The target was LAMTOR5 from a percomorph fish, a subunit of the Ragulator complex. Its binding site consisted mostly of loops, including the C-terminal tail, with smaller contributions from helix and strand.

Target sequence: MESTLEQHLDDTMKKPAVVGVLCTDQQGHNLGCRGSLTDEHGGVVSVLAKQAAALVKDPTDTPTVCLESESGNILVRSHGTITVAVHKIAS

Starting antibody Fv: VH: EVQLVESGAEVKKPGSSVKVSCKASGGSFRNFLGSWVRQAPGQGLEWMGRIILIYDFIRYAQKFQGRVTITADESTSTAYMELSSLRSEDTAVYYCARESPSKSGVYMAYWGQGTTVTVSS VL: QSALTQPASVSGSLGQSVTISCTGTSSDVEDLAGLSWYQQHPGKAPNLMIYDTNRASGVSNRFSGSKSGNTASLTISGLQAEDEADYYCSSLAEGVKSVFGGGTKLTVL

Here is the predicted structure of the unmutated complex.
């Protein structure tokens, strides 16, 4: 049987320096995750994406939130009805 | 200040296993990010696997998948690499390396002195 | 299988400059993410020289690194006898796996 979400999560984990990935719905419910990102991050990730969208004047523009720290970067972006967070160990 | 001290040389028979230790000092072990790298006589460096301890995240080179196991013991600040089903081709020096993040990845900032493993009949 | 290609050997005279190349030959290394360079003298562990294009702490300014497209270069100027060693590049591949180039033996004439 096919699982395109699980395949997407596995493919994302193969991208350079990726150690975590999380997908949520618009309410922050976990649709799937791998590695360093878990259920506990779903609410915060969805809120960050929503607040970033409110900062963009063009409603068709989809911003990316980049959280840079010494422990790596977390990139958060909405794609329609889902929000995707990717954690990279690069700094 | 960061130091990695590896276990002593080993002589093994084909079909057996070897477990090399790498005791880390001079830094927080909870944040240990490290790799095992081997070098057969007269050959180049060959990456075997990586552990990112804080995330319980381990990856192995495909060549060693199923034969290599990397673990860590926080109570002793020691990382381990175990290679099973040894063959004569596994004769090499085995290094541990502690890594640091760069802007685009990680790099092996500190190296153990190496552990010679000889596999002979 | 070496996804990073290095020349097997290079040589240069005392006081001159040499450049060692490292080329990513597959799609998962062609960005050279986590590029780094290591020097290894016979019987010794490798030593970090360059990470991305930055010199590691304590490394002489005679060593410099650059990257363009899928090719990286290590340049050693003012060659000295102690520069005679093996040099390896490394890059991330397939997420957080790594590969080494085949190594380059530098001979100082």

Residues are numbered sequentially along each chain, not by an antibody scheme. In the starting model, the light chain met the target from Lys14 to Val19. Heavy-chain CDR-H2 covered target Met13, Val19, Ser36, His87 and Ile89, while CDR-H3 lay along the tail, Ile89 to Ser91.

Nothing was measured in a laboratory: every structure and every effect was a computational prediction. A script chose the substitutions, and each candidate was built on and compared with the incumbent, the best design up to that point.

## Candidate 1

Heavy-chain K103I replaced a CDR-H3 lysine that grazed target Ala90 and Ser91. The predicted binding verdict was strongly unfavorable. No reliable pose emerged, and the lysine's marginal contacts did not explain so large a loss.

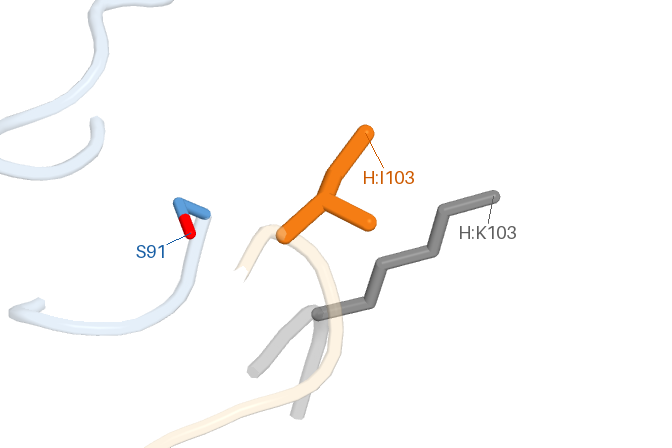
Heavy-chain K103I beside target Ser91, with the old side chain gray, the new one orange and the target blue. Each close-up shows one of several predicted models, with close polar atoms joined by dashes; the description keeps to bonds found in a majority of the models.

## Candidate 2

Light-chain E94S and G95E changed neighbors in CDR-L3, where Glu94 brushed target Lys14 and Gly95 formed backbone-to-backbone hydrogen bonds with target Lys14 and Ala17. So altered, the antibody was expected to bind far less readily. It could not be placed with confidence. Losing glycine may have disturbed the backbone pairing, although the two substitutions were not separated.

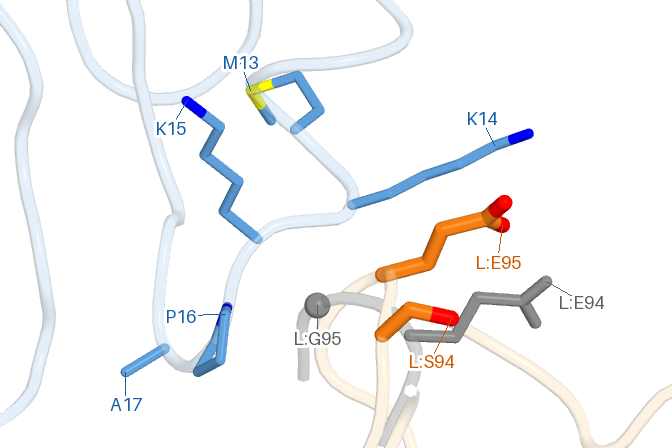
Light-chain E94S and G95E with target Met13 through Ala17.

## Candidate 3

Heavy-chain K103H, at the fringe of target Ala90 and Ser91, accompanied light-chain G95E, at the glycine bonded to target Lys14 and Ala17. In this variant, predicted recognition of the target was much poorer. The pose was uncertain. Suspicion fell on the recurring G95E, but replacing heavy-chain Lys103 had already proved costly alone.

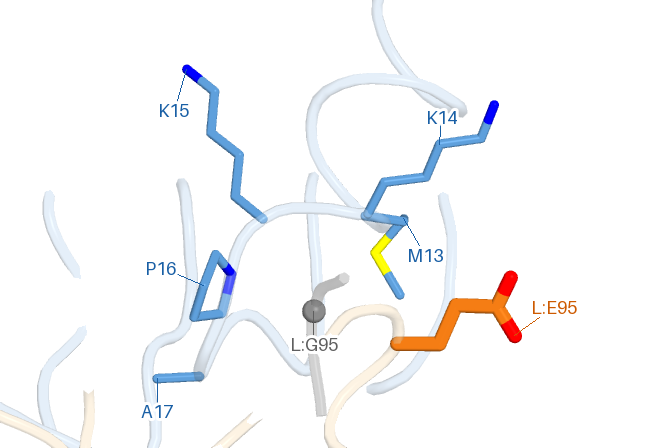
Light-chain G95E with target Met13 through Ala17.

## Candidate 4

Light-chain G95N changed only the glycine paired with the backbone of target Lys14 and Ala17. Modeling suggested a large loss of affinity, with no dependable pose. Glycine permits close approaches and backbone angles that most residues resist, and this pairing probably required one or both.

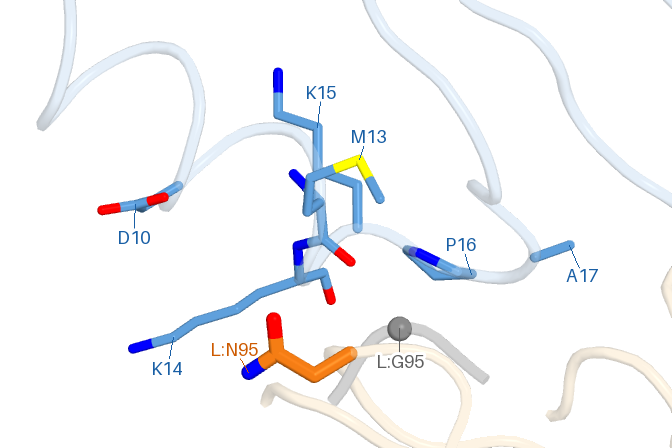
Light-chain G95N with target Asp10 and Met13 through Ala17.

## Candidate 5

Heavy-chain S102F, K103T and S104G rewrote part of CDR-H3. Ser102 had shared a backbone hydrogen bond with target Ser91, Lys103 had skimmed target Ala90 and Ser91, and Ser104 had skimmed target Ala17 and Ala90. The computed verdict on binding was unfavorable. No trustworthy complex resulted. Added bulk or flexibility may have unsettled the loop, but no single substitution could be blamed.

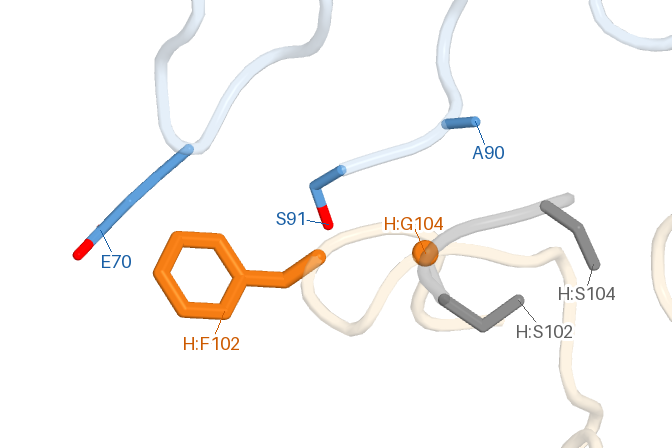
Heavy-chain S102F and S104G with target Glu70, Ala90 and Ser91.

## Candidate 6

Heavy-chain I52L and S102H came with light-chain G95L. The original residues had, respectively, rested against target Ile89, bonded to target Ser91, and bonded to target Lys14 and Ala17. With these substitutions, the antibody was predicted to bind much less readily. Its placement was unresolved. Removing the glycine could have sufficed, so little was learned about the heavy-chain changes.

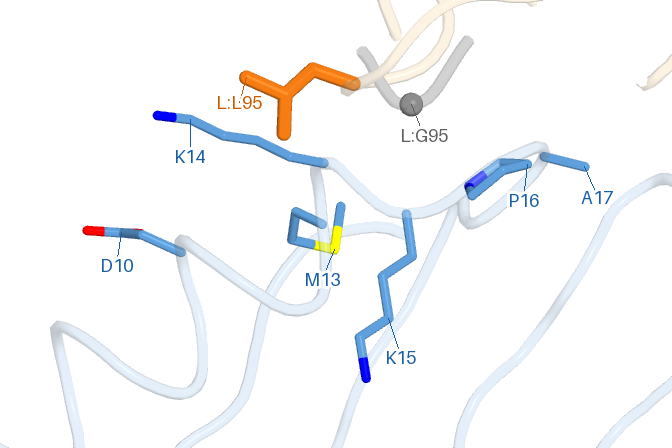
Light-chain G95L with target Asp10 and Met13 through Ala17.

## Candidate 7

Heavy-chain I52Y put an aromatic ring in place of the CDR-H2 isoleucine lying against target Ile89. Modeled recognition in this variant was far poorer. There was no reliable pose to inspect, but a large, rigid tyrosine plausibly crowded a space suited to an aliphatic side chain.

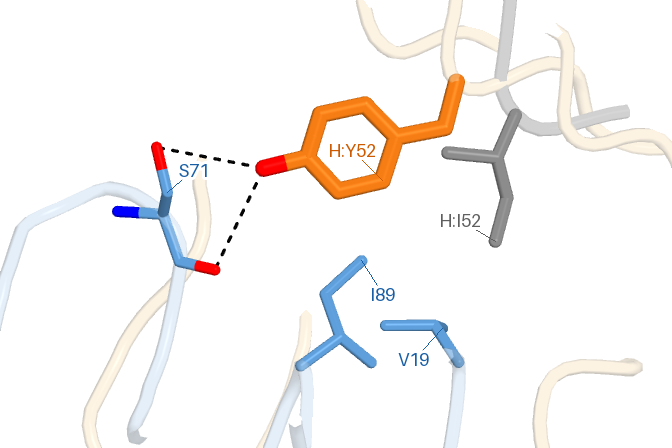
Heavy-chain I52Y with target Val19, Ser71 and Ile89.

## Candidate 8

Heavy-chain V106L lengthened a CDR-H3 side chain that also pressed against target Ile89. Modeling suggested that the antibody gained affinity, and this candidate replaced the starting design as the incumbent. Leucine kept the same partner. Its extra carbon and different branching probably gave a snugger hydrophobic fit.

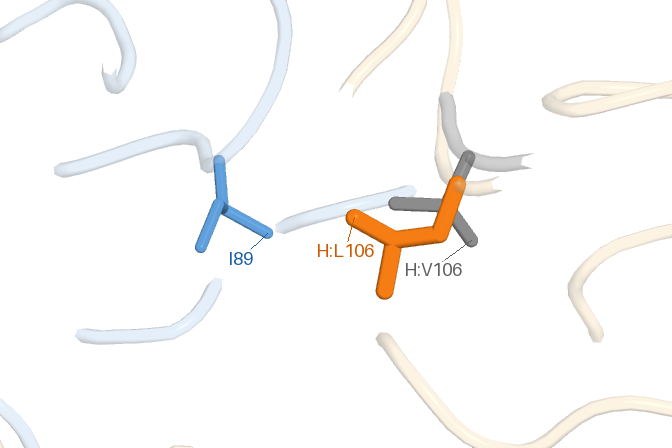
Heavy-chain V106L with target Ile89.

## Candidate 9

Light-chain V96P replaced the valine nestled against target Ala17 and Val19. For this substitution, the predicted binding verdict was sharply unfavorable. No convincing pose was found. Proline restricts the backbone and lacks an amide hydrogen, so it may have distorted the pairing made by neighboring light-chain Gly95.

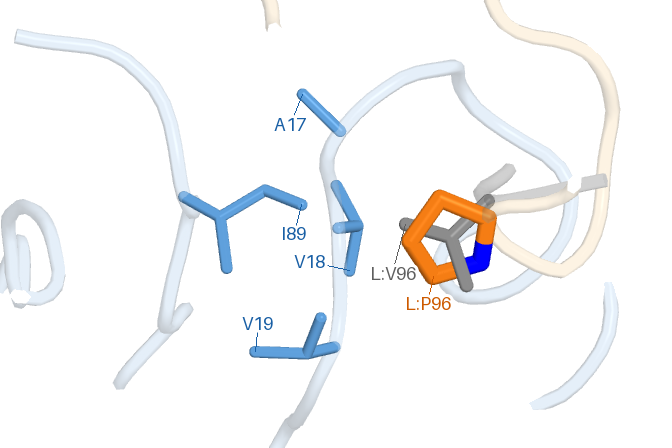
Light-chain V96P with target Ala17, Val18, Val19 and Ile89.

## Candidate 10

Heavy-chain Y55F and F57H were combined with light-chain G95E. The tyrosine had covered target Ser36 and His87, the phenylalanine had covered target Met13, Val19 and Gly35, and the glycine had bonded to target Lys14 and Ala17. The resulting antibody was expected to bind far less readily, and its position was indeterminate. A polar histidine might have suited that nonpolar patch poorly, but the missing glycine confounded both aromatic substitutions.

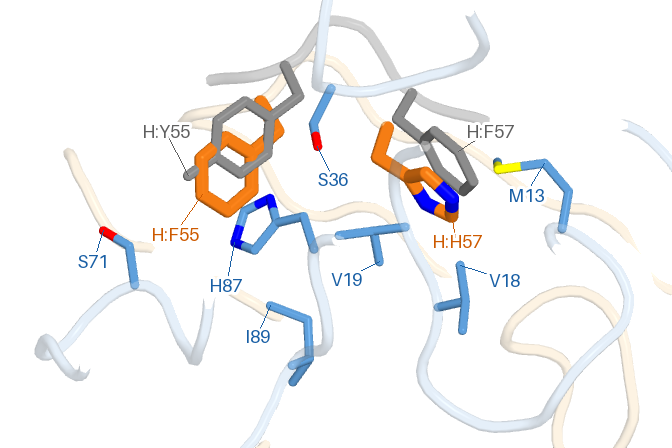
Heavy-chain Y55F and F57H with target Met13, Val19, Ser36 and His87.

## Candidate 11

Heavy-chain I54R changed a residue with no stable target contact, while light-chain V96I enlarged the valine against target Ala17 and Val19. Predicted recognition was essentially intact, and the incumbent stayed. The arginine grazed target Ser71, the isoleucine packed against target Ala17 but not Val19, and light-chain Glu94 settled against target Lys14. These shifts may have been unimportant or may have offset each other.

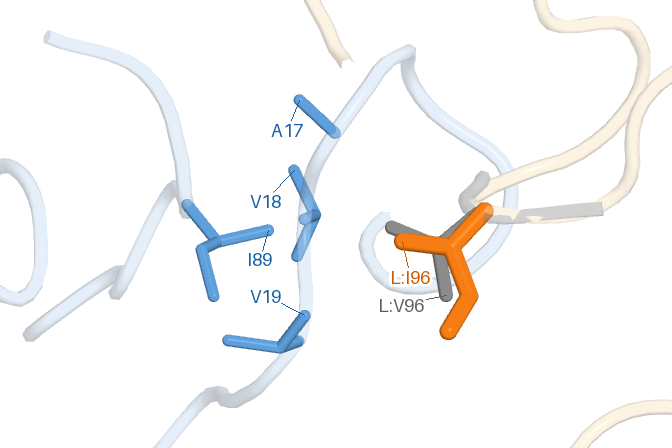
Light-chain V96I with target Ala17, Val18, Val19 and Ile89.

## Candidate 12

Heavy-chain I52M, Y55Q and G105L replaced the isoleucine on target Ile89, the tyrosine on target Ser36 and His87, and a glycine brushing target Ile89 and Ala90. Modeling suggested that affinity was roughly retained, and the substitutions were not carried forward.

The methionine reached target Val19 and Ile89, the glutamine met Ile89 and hydrogen-bonded to the backbone of target Ser71, and the leucine only skimmed the tail. Heavy-chain Arg30 gained a salt bridge with target Glu70, and heavy-chain Ile54 leaned on target Glu70 and Ser71. Meanwhile, heavy-chain Pro101 lost its packing against target Ala90, and heavy-chain Ser102 its bond to target Ser91. Gains on one loop apparently balanced losses on the tail.

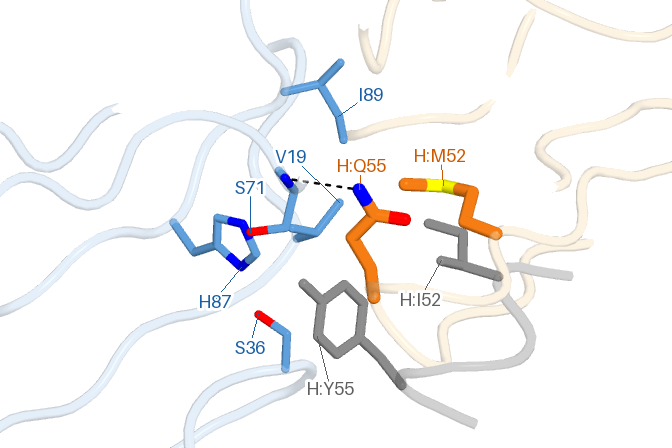
Heavy-chain Y55Q and I52M with target Val19, Ser36, Ser71, His87 and Ile89.

## Candidate 13

Light-chain G95W placed the largest side chain where glycine had paired with target Lys14 and Ala17. The computed binding verdict was heavily unfavorable, and no credible pose remained. That both asparagine and tryptophan failed alone suggested a need for glycine itself.

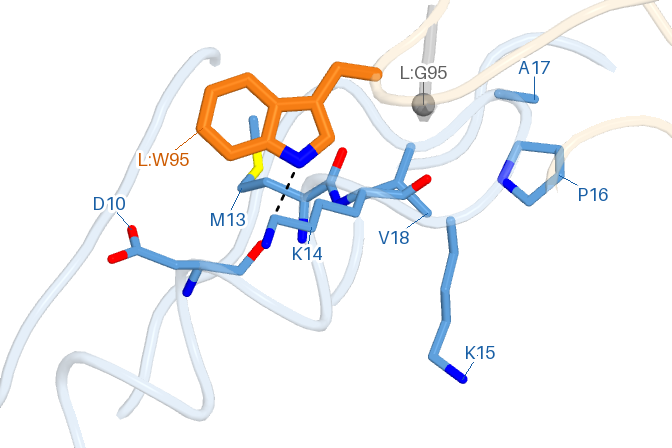
Light-chain G95W with target Asp10 and Met13 through Val18.

## Candidate 14

Heavy-chain N31S shortened a CDR-H1 residue that had no persistent contact with the target. The antibody was predicted to bind about as before, leaving the incumbent in place. Serine found no steady partner either, consistent with a position outside the working interface.

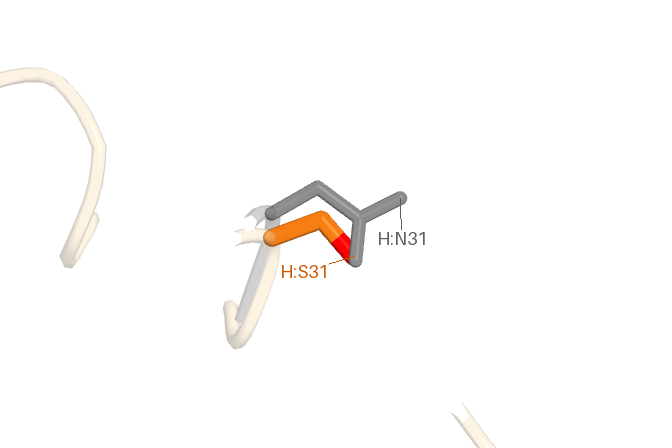
Heavy-chain N31S, with no target residue near enough to draw.

## Candidate 15

Heavy-chain L33A trimmed a CDR-H1 leucine lightly touching target Ile89, and heavy-chain S104D added charge where serine had grazed target Ala17 and Ala90. In this variant, predicted recognition was much poorer. The pose shifted, with alanine making no stable contact and aspartate just reaching target Ala90. The leucine may have supported the packing around target Ile89, though this pair alone could not assign the loss.

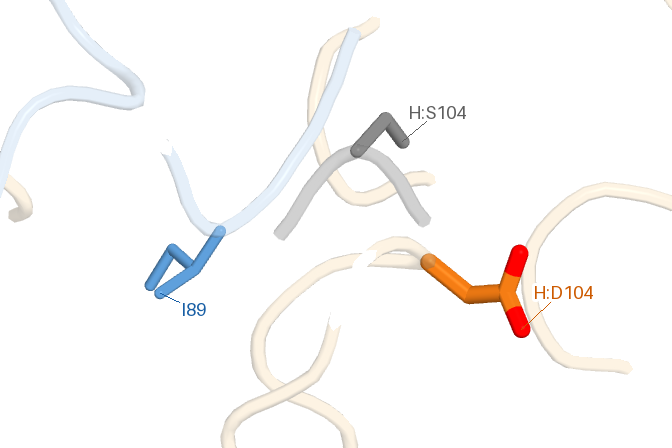
Heavy-chain S104D with target Ile89.

## Candidate 16

Heavy-chain L106F exchanged the leucine against target Ile89 for an aromatic residue. Modeling suggested that the antibody lost affinity. Phenylalanine still met Ile89, now joined by heavy-chain Tyr55, while light-chain Val96 lost its packing against target Val19. Since valine, leucine and phenylalanine all reached the same partner, leucine's advantage probably lay in its size and shape.

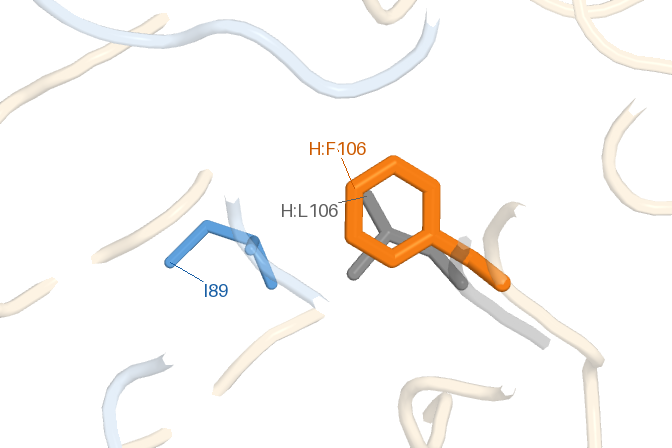
Heavy-chain L106F with target Ile89.

## Candidate 17

Heavy-chain I54R, E99D and S104D were made together. Neither the isoleucine nor the glutamate had steadily contacted the target, and the serine had only brushed target Ala17 and Ala90. The predicted binding verdict was favorable, and all three entered the incumbent.

Heavy-chain Arg54 grazed target Ser71, heavy-chain Asp99 had no steady target partner, and heavy-chain Asp104 skimmed target Pro16, Ala17 and Ala90. New packing appeared elsewhere: heavy-chain Pro101 on target Ser91, and light-chain Leu92 and Glu94 on target Pro16 and Lys14, respectively. Light-chain Val96 stopped packing against target Val19. The benefit may have come indirectly through loop positioning, with no substitution individually credited. The tolerance of S104D here pointed to L33A as the likelier problem in candidate 15.

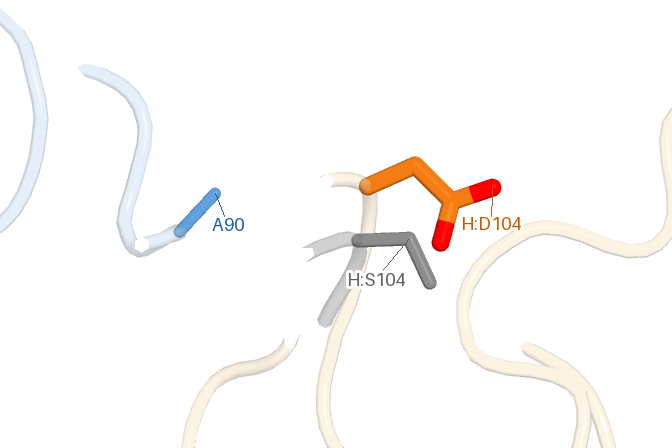
Heavy-chain S104D with target Ala90.

## Candidate 18

Heavy-chain I52V shortened the side chain against target Ile89, and light-chain V96I lengthened the one against target Ala17. Carrying both, the antibody was expected to bind more readily and became the incumbent. The new valine only lightly touched target Val19 and Ile89, while the new isoleucine stayed on target Ala17. These contacts did not explain the gain, and neither substitution was tested alone.

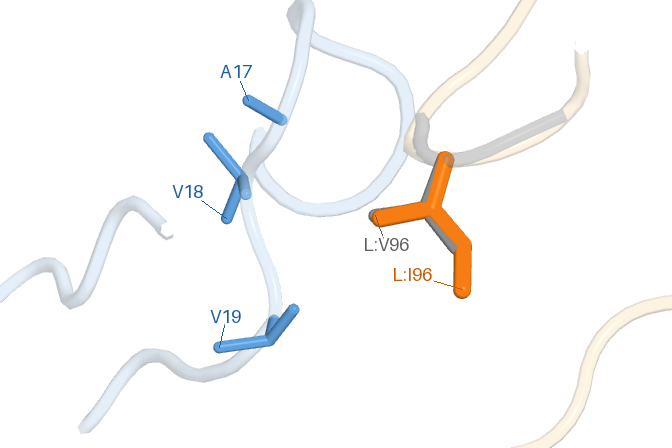
Light-chain V96I with target Ala17, Val18 and Val19.

## The resulting design

Candidate 18 was the best overall, with a confidently modeled interface and far better predicted binding than the start. It carried heavy-chain I52V, I54R, E99D, S104D and V106L, plus light-chain V96I.

Final sequence: VH: EVQLVESGAEVKKPGSSVKVSCKASGGSFRNFLGSWVRQAPGQGLEWMGRIVLRYDFIRYAQKFQGRVTITADESTSTAYMELSSLRSEDTAVYYCARDSPSKDGLYMAYWGQGTTVTVSS VL: QSALTQPASVSGSLGQSVTISCTGTSSDVEDLAGLSWYQQHPGKAPNLMIYDTNRASGVSNRFSGSKSGNTASLTISGLQAEDEADYYCSSLAEGIKSVFGGGTKLTVL

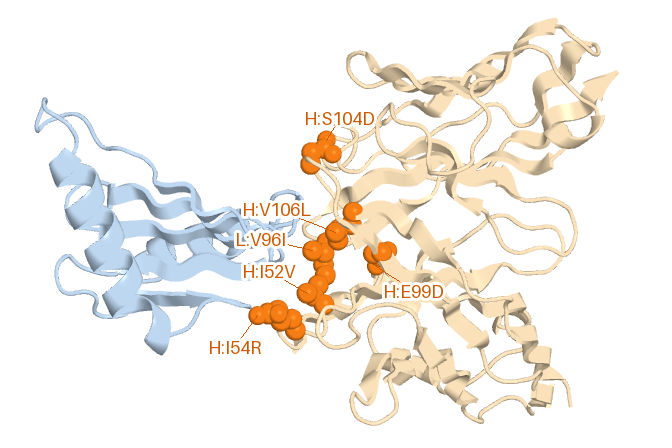
The whole final complex, with the target pale blue, the antibody pale orange and side chains differing from the start as orange spheres.

The predictions favored backbone pairing at two places: light-chain Gly95 with target Lys14 and Ala17, and heavy-chain Pro101 and Ser102 with target Ser91. The first appeared to require glycine, whereas contacts at the tail could apparently be traded for others near target Glu70 and Ser71.

Around these anchors, the favored packing was largely nonpolar. Target Ile89 was best served by leucine at heavy-chain 106, with heavy-chain Leu33 retained and a modest aliphatic residue at heavy-chain 52. Heavy-chain Phe57 covered target Met13, Val19 and Gly35, and heavy-chain Tyr55 covered target Ser36 and His87, though neither was varied alone. Light-chain Ala33, Leu92 and Ile96 covered the target's Pro16 and Ala17 segment.

The predictions argued against replacing light-chain Gly95, introducing proline at light-chain 96, placing aromatic bulk at heavy-chain 52 or 106, and exchanging heavy-chain Lys103 for isoleucine, however peripheral that lysine looked.